# Shaping a minibinder against a gamma-butyrobetaine hydroxylase-like domain

Target sequence: MADEADWPIEIKLSRGGRILTVAWADGARHELAAELLRVESPSAEVQGHSAEQKTIVPGKRQVAIRDVQEVGSYAVRLVFDDGHSTGIYTWPALRAFGDEGAALFAAYEAALAERGLSRG

Starting binder sequence: SKIVDELEKEARELAARFKKEFRKLQAEIKDQEMQQLYGQVMPWFEKGFEKSIEEAKKKGDEERLRRILERIAKRGERLAKEMEEEVKKEQ

Predicted starting complex, target first:
Amino acid sequence: MADEADWPIEIKLSRGGRILTVAWADGARHELAAELLRVESPSAEVQGHSAEQKTIVPGKRQVAIRDVQEVGSYAVRLVFDDGHSTGIYTWPALRAFGDEGAALFAAYEAALAERGLSRG
Amino acid sequence: SKIVDELEKEARELAARFKKEFRKLQAEIKDQEMQQLYGQVMPWFEKGFEKSIEEAKKKGDEERLRRILERIAKRGERLAKEMEEEVKKEQ
């Protein structure tokens, strides 16, 4: 059983789909960049089966979320305007993105730099 | 107290039964997307059960443990039912 604080009361798109806003039952609010959600997508297409298999996805600076689709009672699928739609974002995953997003994005930027790639 | 200890044991046994049921249901789900979904949700529920029991035990609060038992039963049954519905849809 999850803590009530980890349950969203509202999920909406803003800024033309560039931001996913999540309001939580404990009163917290997170504004999640579509770019972050796209490049850190939980889809196996991005994550693989190990850290070494993770795909570092360049060129997503301008990506937007086109649609948010409920999947069961505990997750949403995000449909991006680049055609990526295979990521399922559970409530605990969205909370972790809100809490850890800055660190995740910094690591992503470092991974791009290491490979000579760009956000676009 | 003896009553608090007994309620804790009952709550842990209930959580363990749901953990076993969730794994059985997950093994029957064939859709890769739904396998991924429940693979994330099941541990989140299990950790929530454990956290709730531990907090109530620390306070020695009989009333809180009874409420947690009811909550585990209700939420565990809801997740199990949703997973069962997925298994049926795939058949």

The target is a gamma-butyrobetaine hydroxylase-like N-terminal domain-containing protein from Pseudomonadota, and the binder is a helical miniprotein of 91 residues. All structures and binding changes here are computed predictions, not laboratory measurements.

The site on the target takes in the N-terminal loop from M1 to W7, the loop G72–Y74, strand residues including V71, I88 and T90, and helical residues W91 and P92. The binder faces it with helices 2 and 3. Each trial makes one or two replacements in the best design so far, and replaced residues always belong to the binder.

## Trial 1: L79→Y

The L79→Y variant is predicted to bind far less strongly than the starting design. L79, on helix 3, rests against target Y74. With tyrosine, the binder cannot be placed reliably. The larger, polar-tipped ring may not fit where leucine does.

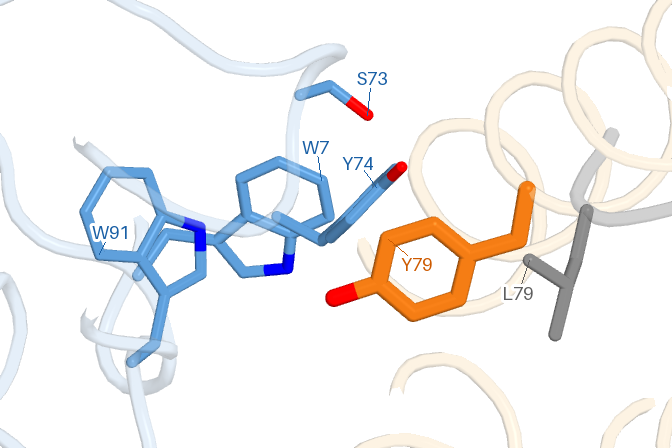
L79→Y, with the old side chain in gray, the new one in orange, and target W7, S73, Y74 and W91 in blue. Throughout, dashed lines are the polar contacts of just the one model drawn; the text follows the consensus of the predictions, so the two can differ.

## Trial 2: V41→A and R71→K

There is reason to expect that V41→A with R71→K makes binding much weaker. V41 on helix 2 contacts target Y74, and R71 on helix 3 lies against target M1. The variant has no dependable modelled position. Both side chains become shorter and may lose packing, but their effects cannot be separated.

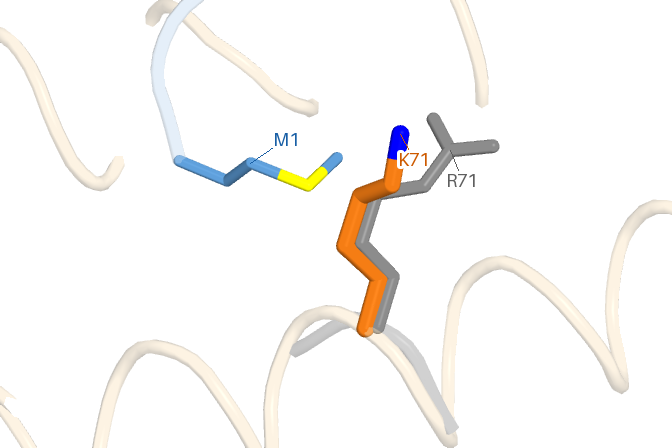
R71→K near target M1, with the variant laid onto the earlier design's pose.

## Trial 3: Q40→N and F49→L

The predicted effect of Q40→N with F49→L, both on helix 2, is detrimental. Q40 touches and hydrogen-bonds to target T90, whereas the shorter N40 only grazes target T90 and P92. F49 lies against target M1, while L49 merely brushes target D3.

Elsewhere, binder V41 and W44 gain contacts with target T90 and Y74 respectively, and binder S52 hydrogen-bonds to target D3, but binder F45 leaves target Y74. The gains apparently do not cover the losses.

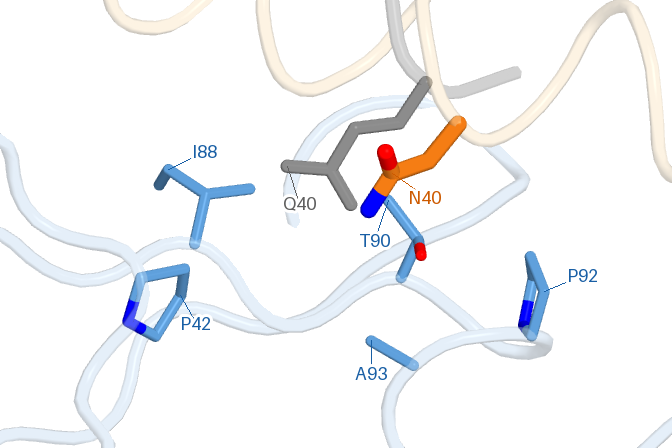
Q40→N near target P42, I88, T90, P92 and A93.

## Trial 4: S52→L and L79→S

In the prediction, the variant with S52→L and L79→S seems to bind far less strongly. S52, on helix 2, has no steady partner, while L52 meets target E4. S79 trades leucine's packing against target Y74 for a hydrogen bond to it.

The binder shifts: its Y38 reaches target Y74, and its V41 reaches target T90 and P92. However, binder W44 loses target W7, and binder E82 loses target Y74 and its hydrogen bond to the target S73 backbone. Disturbing these contacts may be the cost, and either replacement could be responsible.

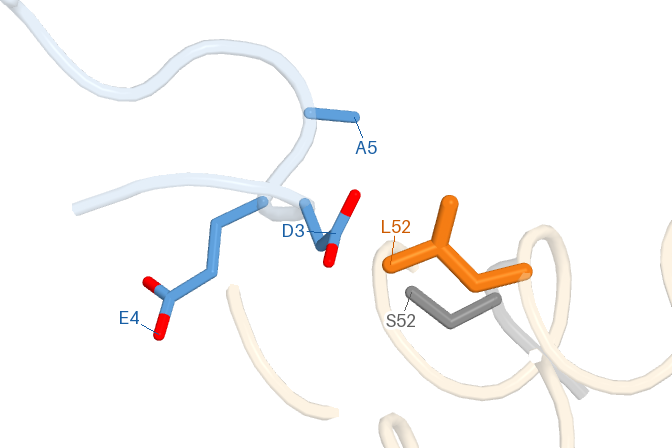
S52→L near target D3, E4 and A5, with the old binder laid onto the new pose.

## Trial 5: E28→K

E28→K is expected to make binding neither stronger nor weaker. This position is on helix 1, where neither side chain keeps contact with the target, which probably explains why a charge reversal matters so little. The replacement is not kept.

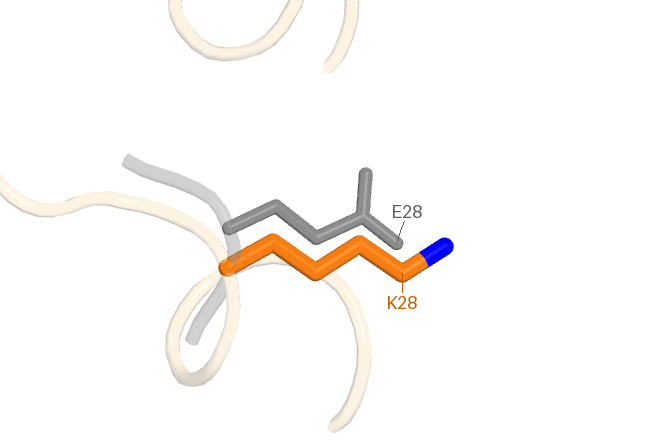
E28→K, with no target residue close enough to be drawn.

## Trial 6: R75→I

The computed effect of R75→I is strongly detrimental. R75, on helix 3, lies against target M1, while I75 only skims target Y74. Short, branched and uncharged, isoleucine plausibly cannot replace arginine beside the target's acidic N-terminal loop.

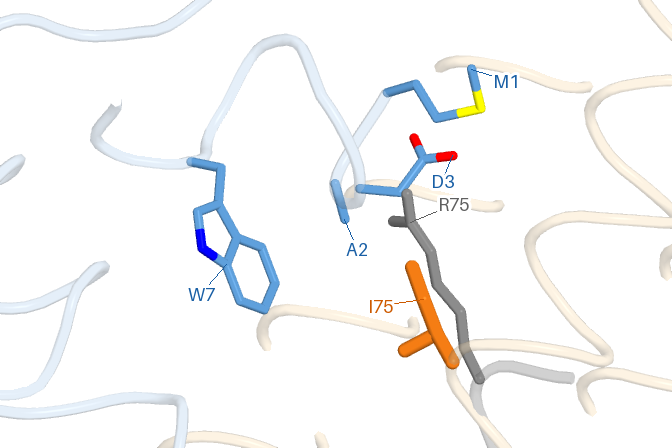
R75→I near target M1, A2, D3 and W7.

## Trial 7: R78→E

The R78→E variant is predicted to bind more strongly, and it becomes the best design so far. Both side chains at this helix 3 position hardly reach target Y74, so direct contacts do not explain the gain.

E78 is carried forward. In this design's modelled complex, binder R75 forms a salt bridge with target E4.

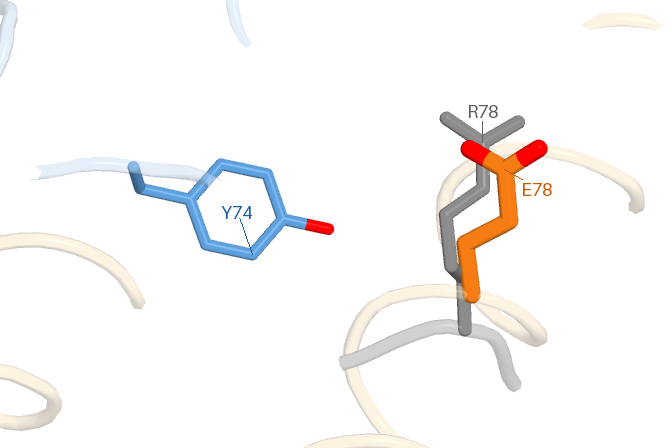
R78→E near target Y74.

## Trial 8: Q40→L and W44→E

There is reason to expect that Q40→L with W44→E makes binding much weaker. Q40 hydrogen-bonds to target T90, and W44, one turn along helix 2, nestles among target A2, D6, W7, W91 and P92. No reliable arrangement emerges for the variant. Leucine cannot make the side-chain hydrogen bond, and glutamate lacks tryptophan's broad ring, so either could do harm.

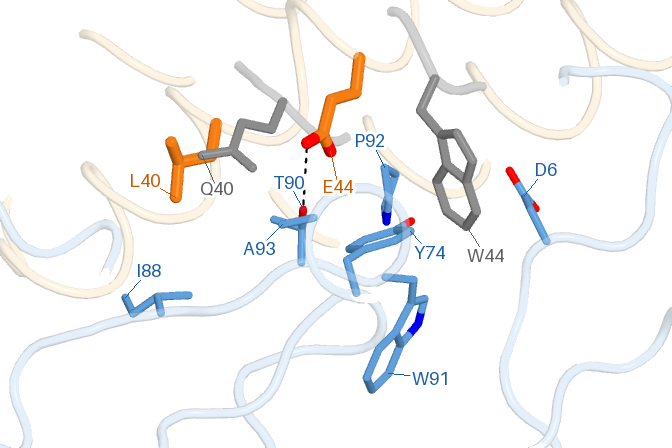
Q40→L and W44→E near target D6, Y74, T90, W91 and P92.

## Trial 9: E82→F

The predicted effect of E82→F is strongly unfavorable. E82, on helix 3, fits against the target's G72–Y74 loop and hydrogen-bonds to both the backbone and side chain of target S73. With F82, the binder's placement is uncertain. Phenylalanine can form neither bond, suggesting that this loop needs a polar partner.

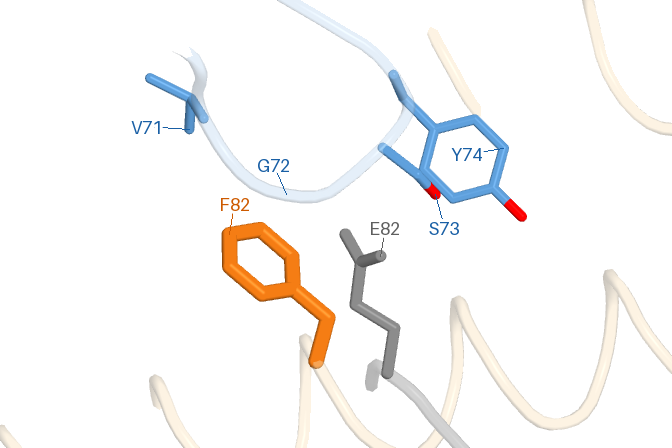
E82→F near target V71, G72, S73 and Y74.

## Trial 10: R75→H

As modelled, the R75→H variant seems to bind less strongly than the best design so far. The salt bridge to target E4 gives way to packing against target M1. Histidine is shorter and mostly neutral, so it is probably a poorer partner for that carboxylate.

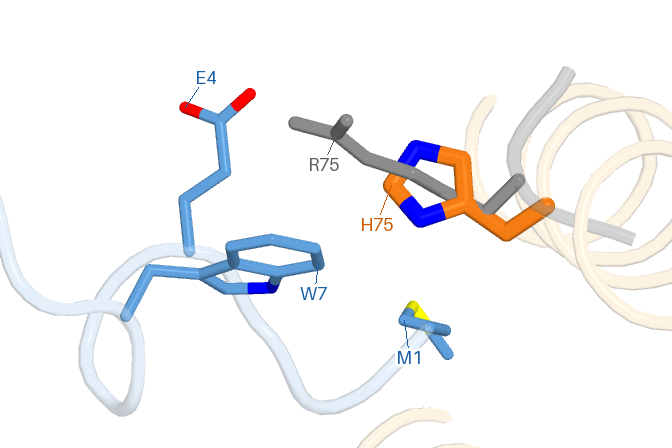
R75→H near target M1, E4 and W7.

## Trial 11: E33→D and L79→P

E33→D with L79→P is expected to make binding much weaker. E33, on helix 2, forms a salt bridge with target R77 and leans on target I88, while D33 retains only a faint touch on I88. P79 still contacts target Y74, but proline lacks a backbone NH and may distort helix 3. The pair does not reveal how the loss is shared.

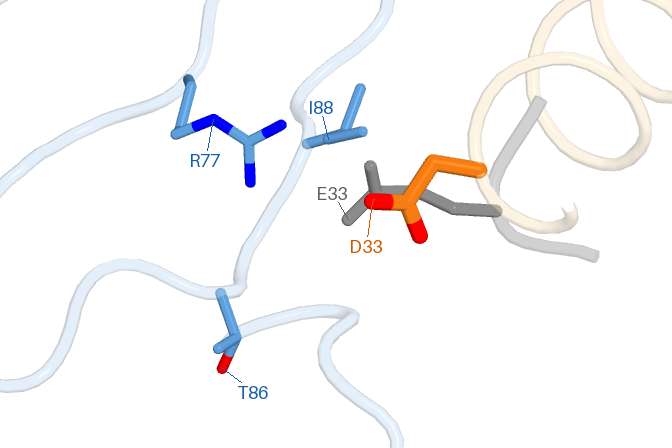
E33→D near target R77, T86 and I88.

## Trial 12: L79→A

The computed effect of L79→A is detrimental. Like leucine, alanine touches target Y74 and suits a helix, but it offers less nonpolar surface. Since tyrosine and the pairs containing serine or proline also fare poorly, position 79 appears to prefer a medium-sized aliphatic side chain.

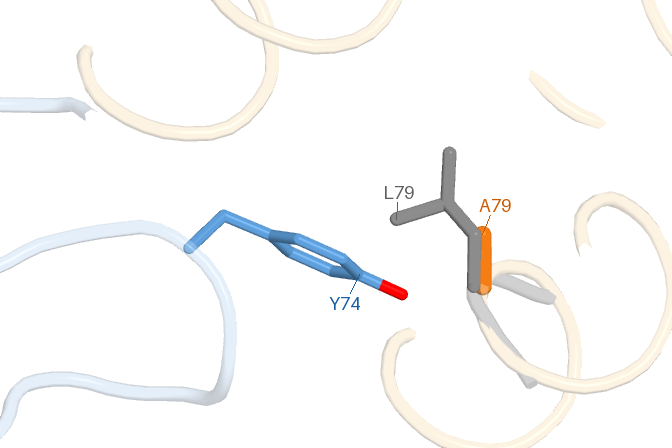
L79→A beside target Y74.

## Trial 13: E33→Q and R75→H

The variant with E33→Q and R75→H is predicted to bind about as strongly as the best design so far, and it is not kept. Q33 stays against target I88 and swaps the salt bridge with target R77 for a hydrogen bond to the target T86 backbone. H75 loses the bridge to target E4 and only brushes target W7 and Y74. Binder W44 gains target A5 and binder F49 gains target E4, while binder L37 loses target V71.

Because R75→H alone is unfavorable, E33→Q seems to compensate in this setting.

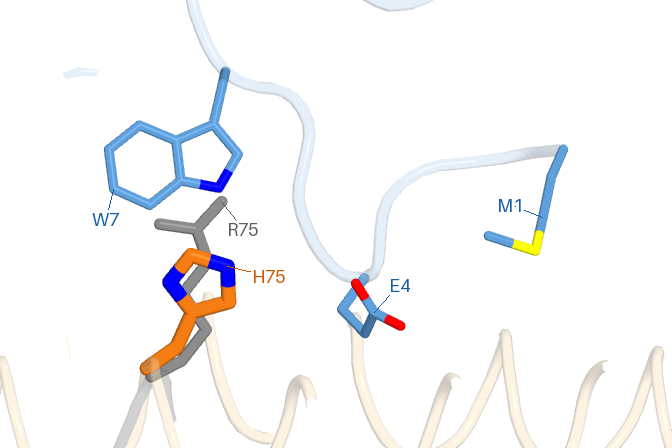
R75→H in the paired variant, near target M1, E4 and W7.

## Trial 14: M34→V and L37→P

There is reason to expect that M34→V with L37→P makes binding much weaker. On helix 2, M34 touches target V71, and L37 covers target V71, A75 and I88. The variant cannot be positioned with confidence. Valine shortens the reach toward this hydrophobic patch and proline can kink the helix, so both may contribute.

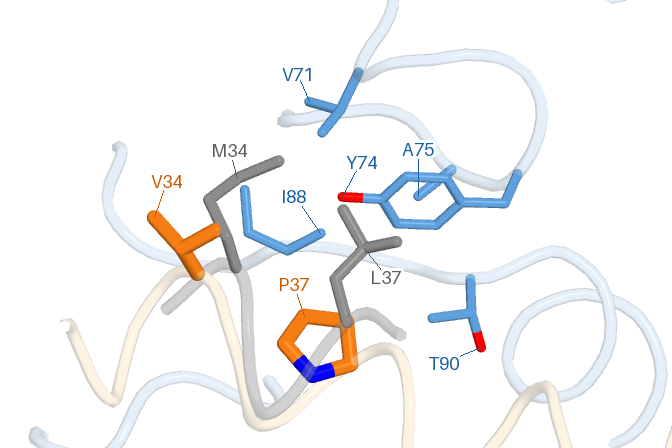
M34→V and L37→P near target V71, Y74, A75, I88 and T90.

## Trial 15: L37→F

The predicted effect of L37→F is strongly detrimental. Leucine fits against target V71, A75 and I88, whereas phenylalanine leaves the complex poorly defined. Both are hydrophobic, so size and shape probably decide the matter.

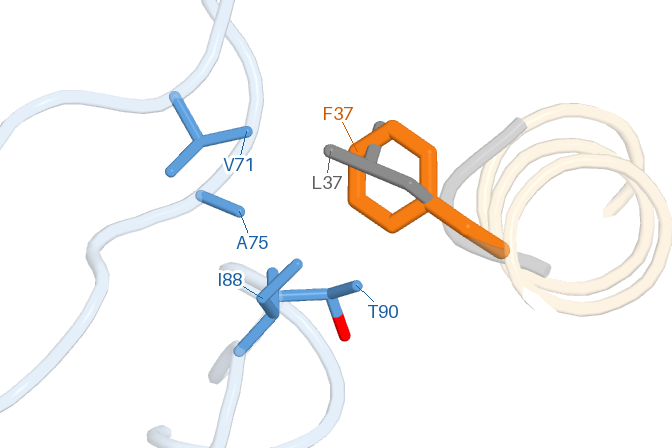
L37→F near target V71, A75, I88 and T90.

## Trial 16: W44→E

The W44→E variant is computed to bind far less strongly. Tryptophan spans target A2, D6, W7, W91 and P92, and with glutamate no trustworthy placement remains. This isolates one replacement from trial 8 and shows that it suffices for a large predicted loss. Glutamate likely forfeits ring packing while bringing negative charge close to target D6.

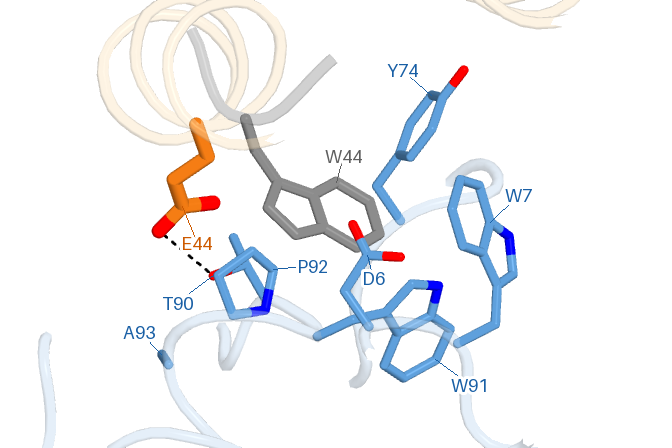
W44→E near target D6, W7, Y74, W91 and P92.

## Trial 17: E33→W

E33→W is expected to make binding much weaker. W33 lies against target S43, giving up both the salt bridge with target R77 and the contact with target I88. Binder W44 gains target Y74, but binder L37 loses target V71 and A75. The bulky ring may draw this end of helix 2 off the hydrophobic patch.

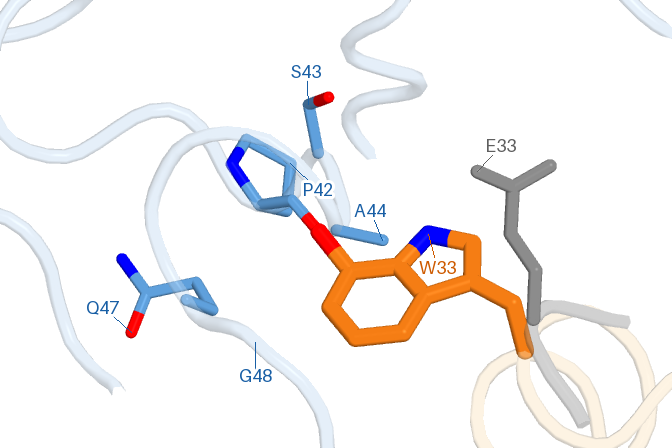
E33→W near target P42, S43, A44, Q47 and G48, with the old binder laid onto the new pose.

## Trial 18: E33→D and Q40→E

The predicted effect of E33→D with Q40→E is favorable, and both join E78 in the best design so far. D33 rests on target I88 without the salt bridge to target R77, so that bridge appears dispensable. E40 has glutamine's length and keeps its packing and hydrogen bond with target T90.

These contacts do not explain the gain, and neither replacement can take sole credit. The presence of D33 here does make L79→P the likelier cause of the loss in trial 11.

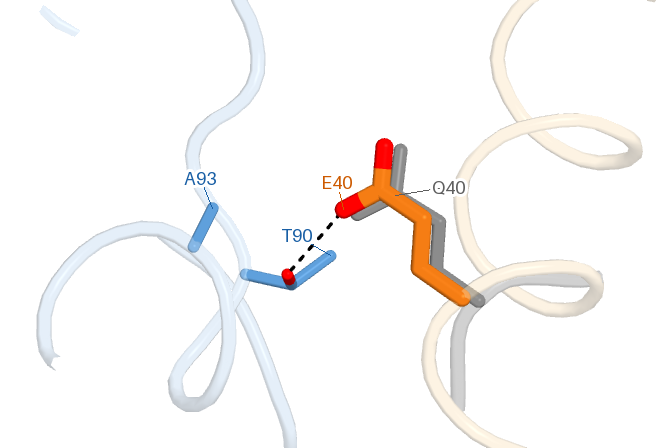
Q40→E near target T90 and A93.

## Trial 19: E40→F and E78→R

In the prediction, the variant with E40→F and E78→R seems to bind far less strongly than the best design so far. E40 hydrogen-bonds to target T90 and E78 only grazes target Y74, while the variant's contacts are too uncertain to describe. Phenylalanine removes the hydrogen-bonding group and arginine undoes the replacement from trial 7, so both may contribute.

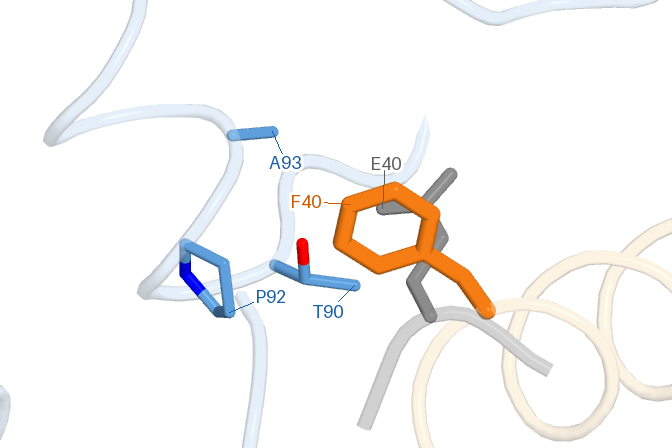
E40→F near target T90, P92 and A93.

## The overall best design

The best design comes from trial 18 and carries E33→D, Q40→E and R78→E. It is predicted to bind far more strongly than the starting design, and its interface is modelled with confidence.

Final sequence: SKIVDELEKEARELAARFKKEFRKLQAEIKDQDMQQLYGEVMPWFEKGFEKSIEEAKKKGDEERLRRILERIAKRGEELAKEMEEEVKKEQ

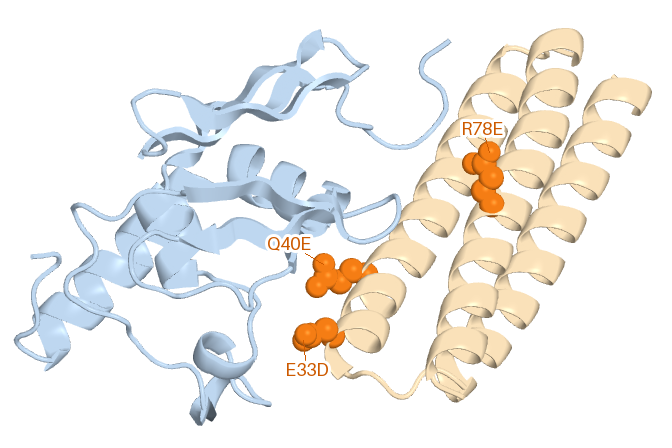
The whole final complex, with the target in pale blue, the binder in pale orange, and binder side chains D33, E40 and E78 as orange spheres.

## What this target wants from a binder

The predictions favor a closely fitted nonpolar center. Binder position 44 suits a broad aromatic ring against target W7, W91 and P92. Leucine suits binder position 37, against target A75 and I88, and position 79, against target Y74. Binder M34, V41 and F45 extend this surface, although none is tested alone.

Around that center, they favor polar side chains with enough reach: binder E40 for target T90, binder E82 for target S73, and binder R75 for target E4, though histidine at 75 is tolerated alongside binder Q33. In the final model, binder R64 and R71 also form salt bridges with target D3 and E4 respectively, and binder S52 hydrogen-bonds to the backbone of target D3. Binder position 33 suits a modest polar side chain that stays against target I88. Glutamate is favored over arginine at binder position 78, for reasons the contacts leave open.

The predictions argue against aromatic replacements at binder positions 33, 37, 79 and 82, glutamate at 44, isoleucine at 75 and a small side chain at 79. On the less direct evidence of paired replacements, they also discourage proline in the contacting helices and any side chain at 40 that cannot hydrogen-bond to target T90.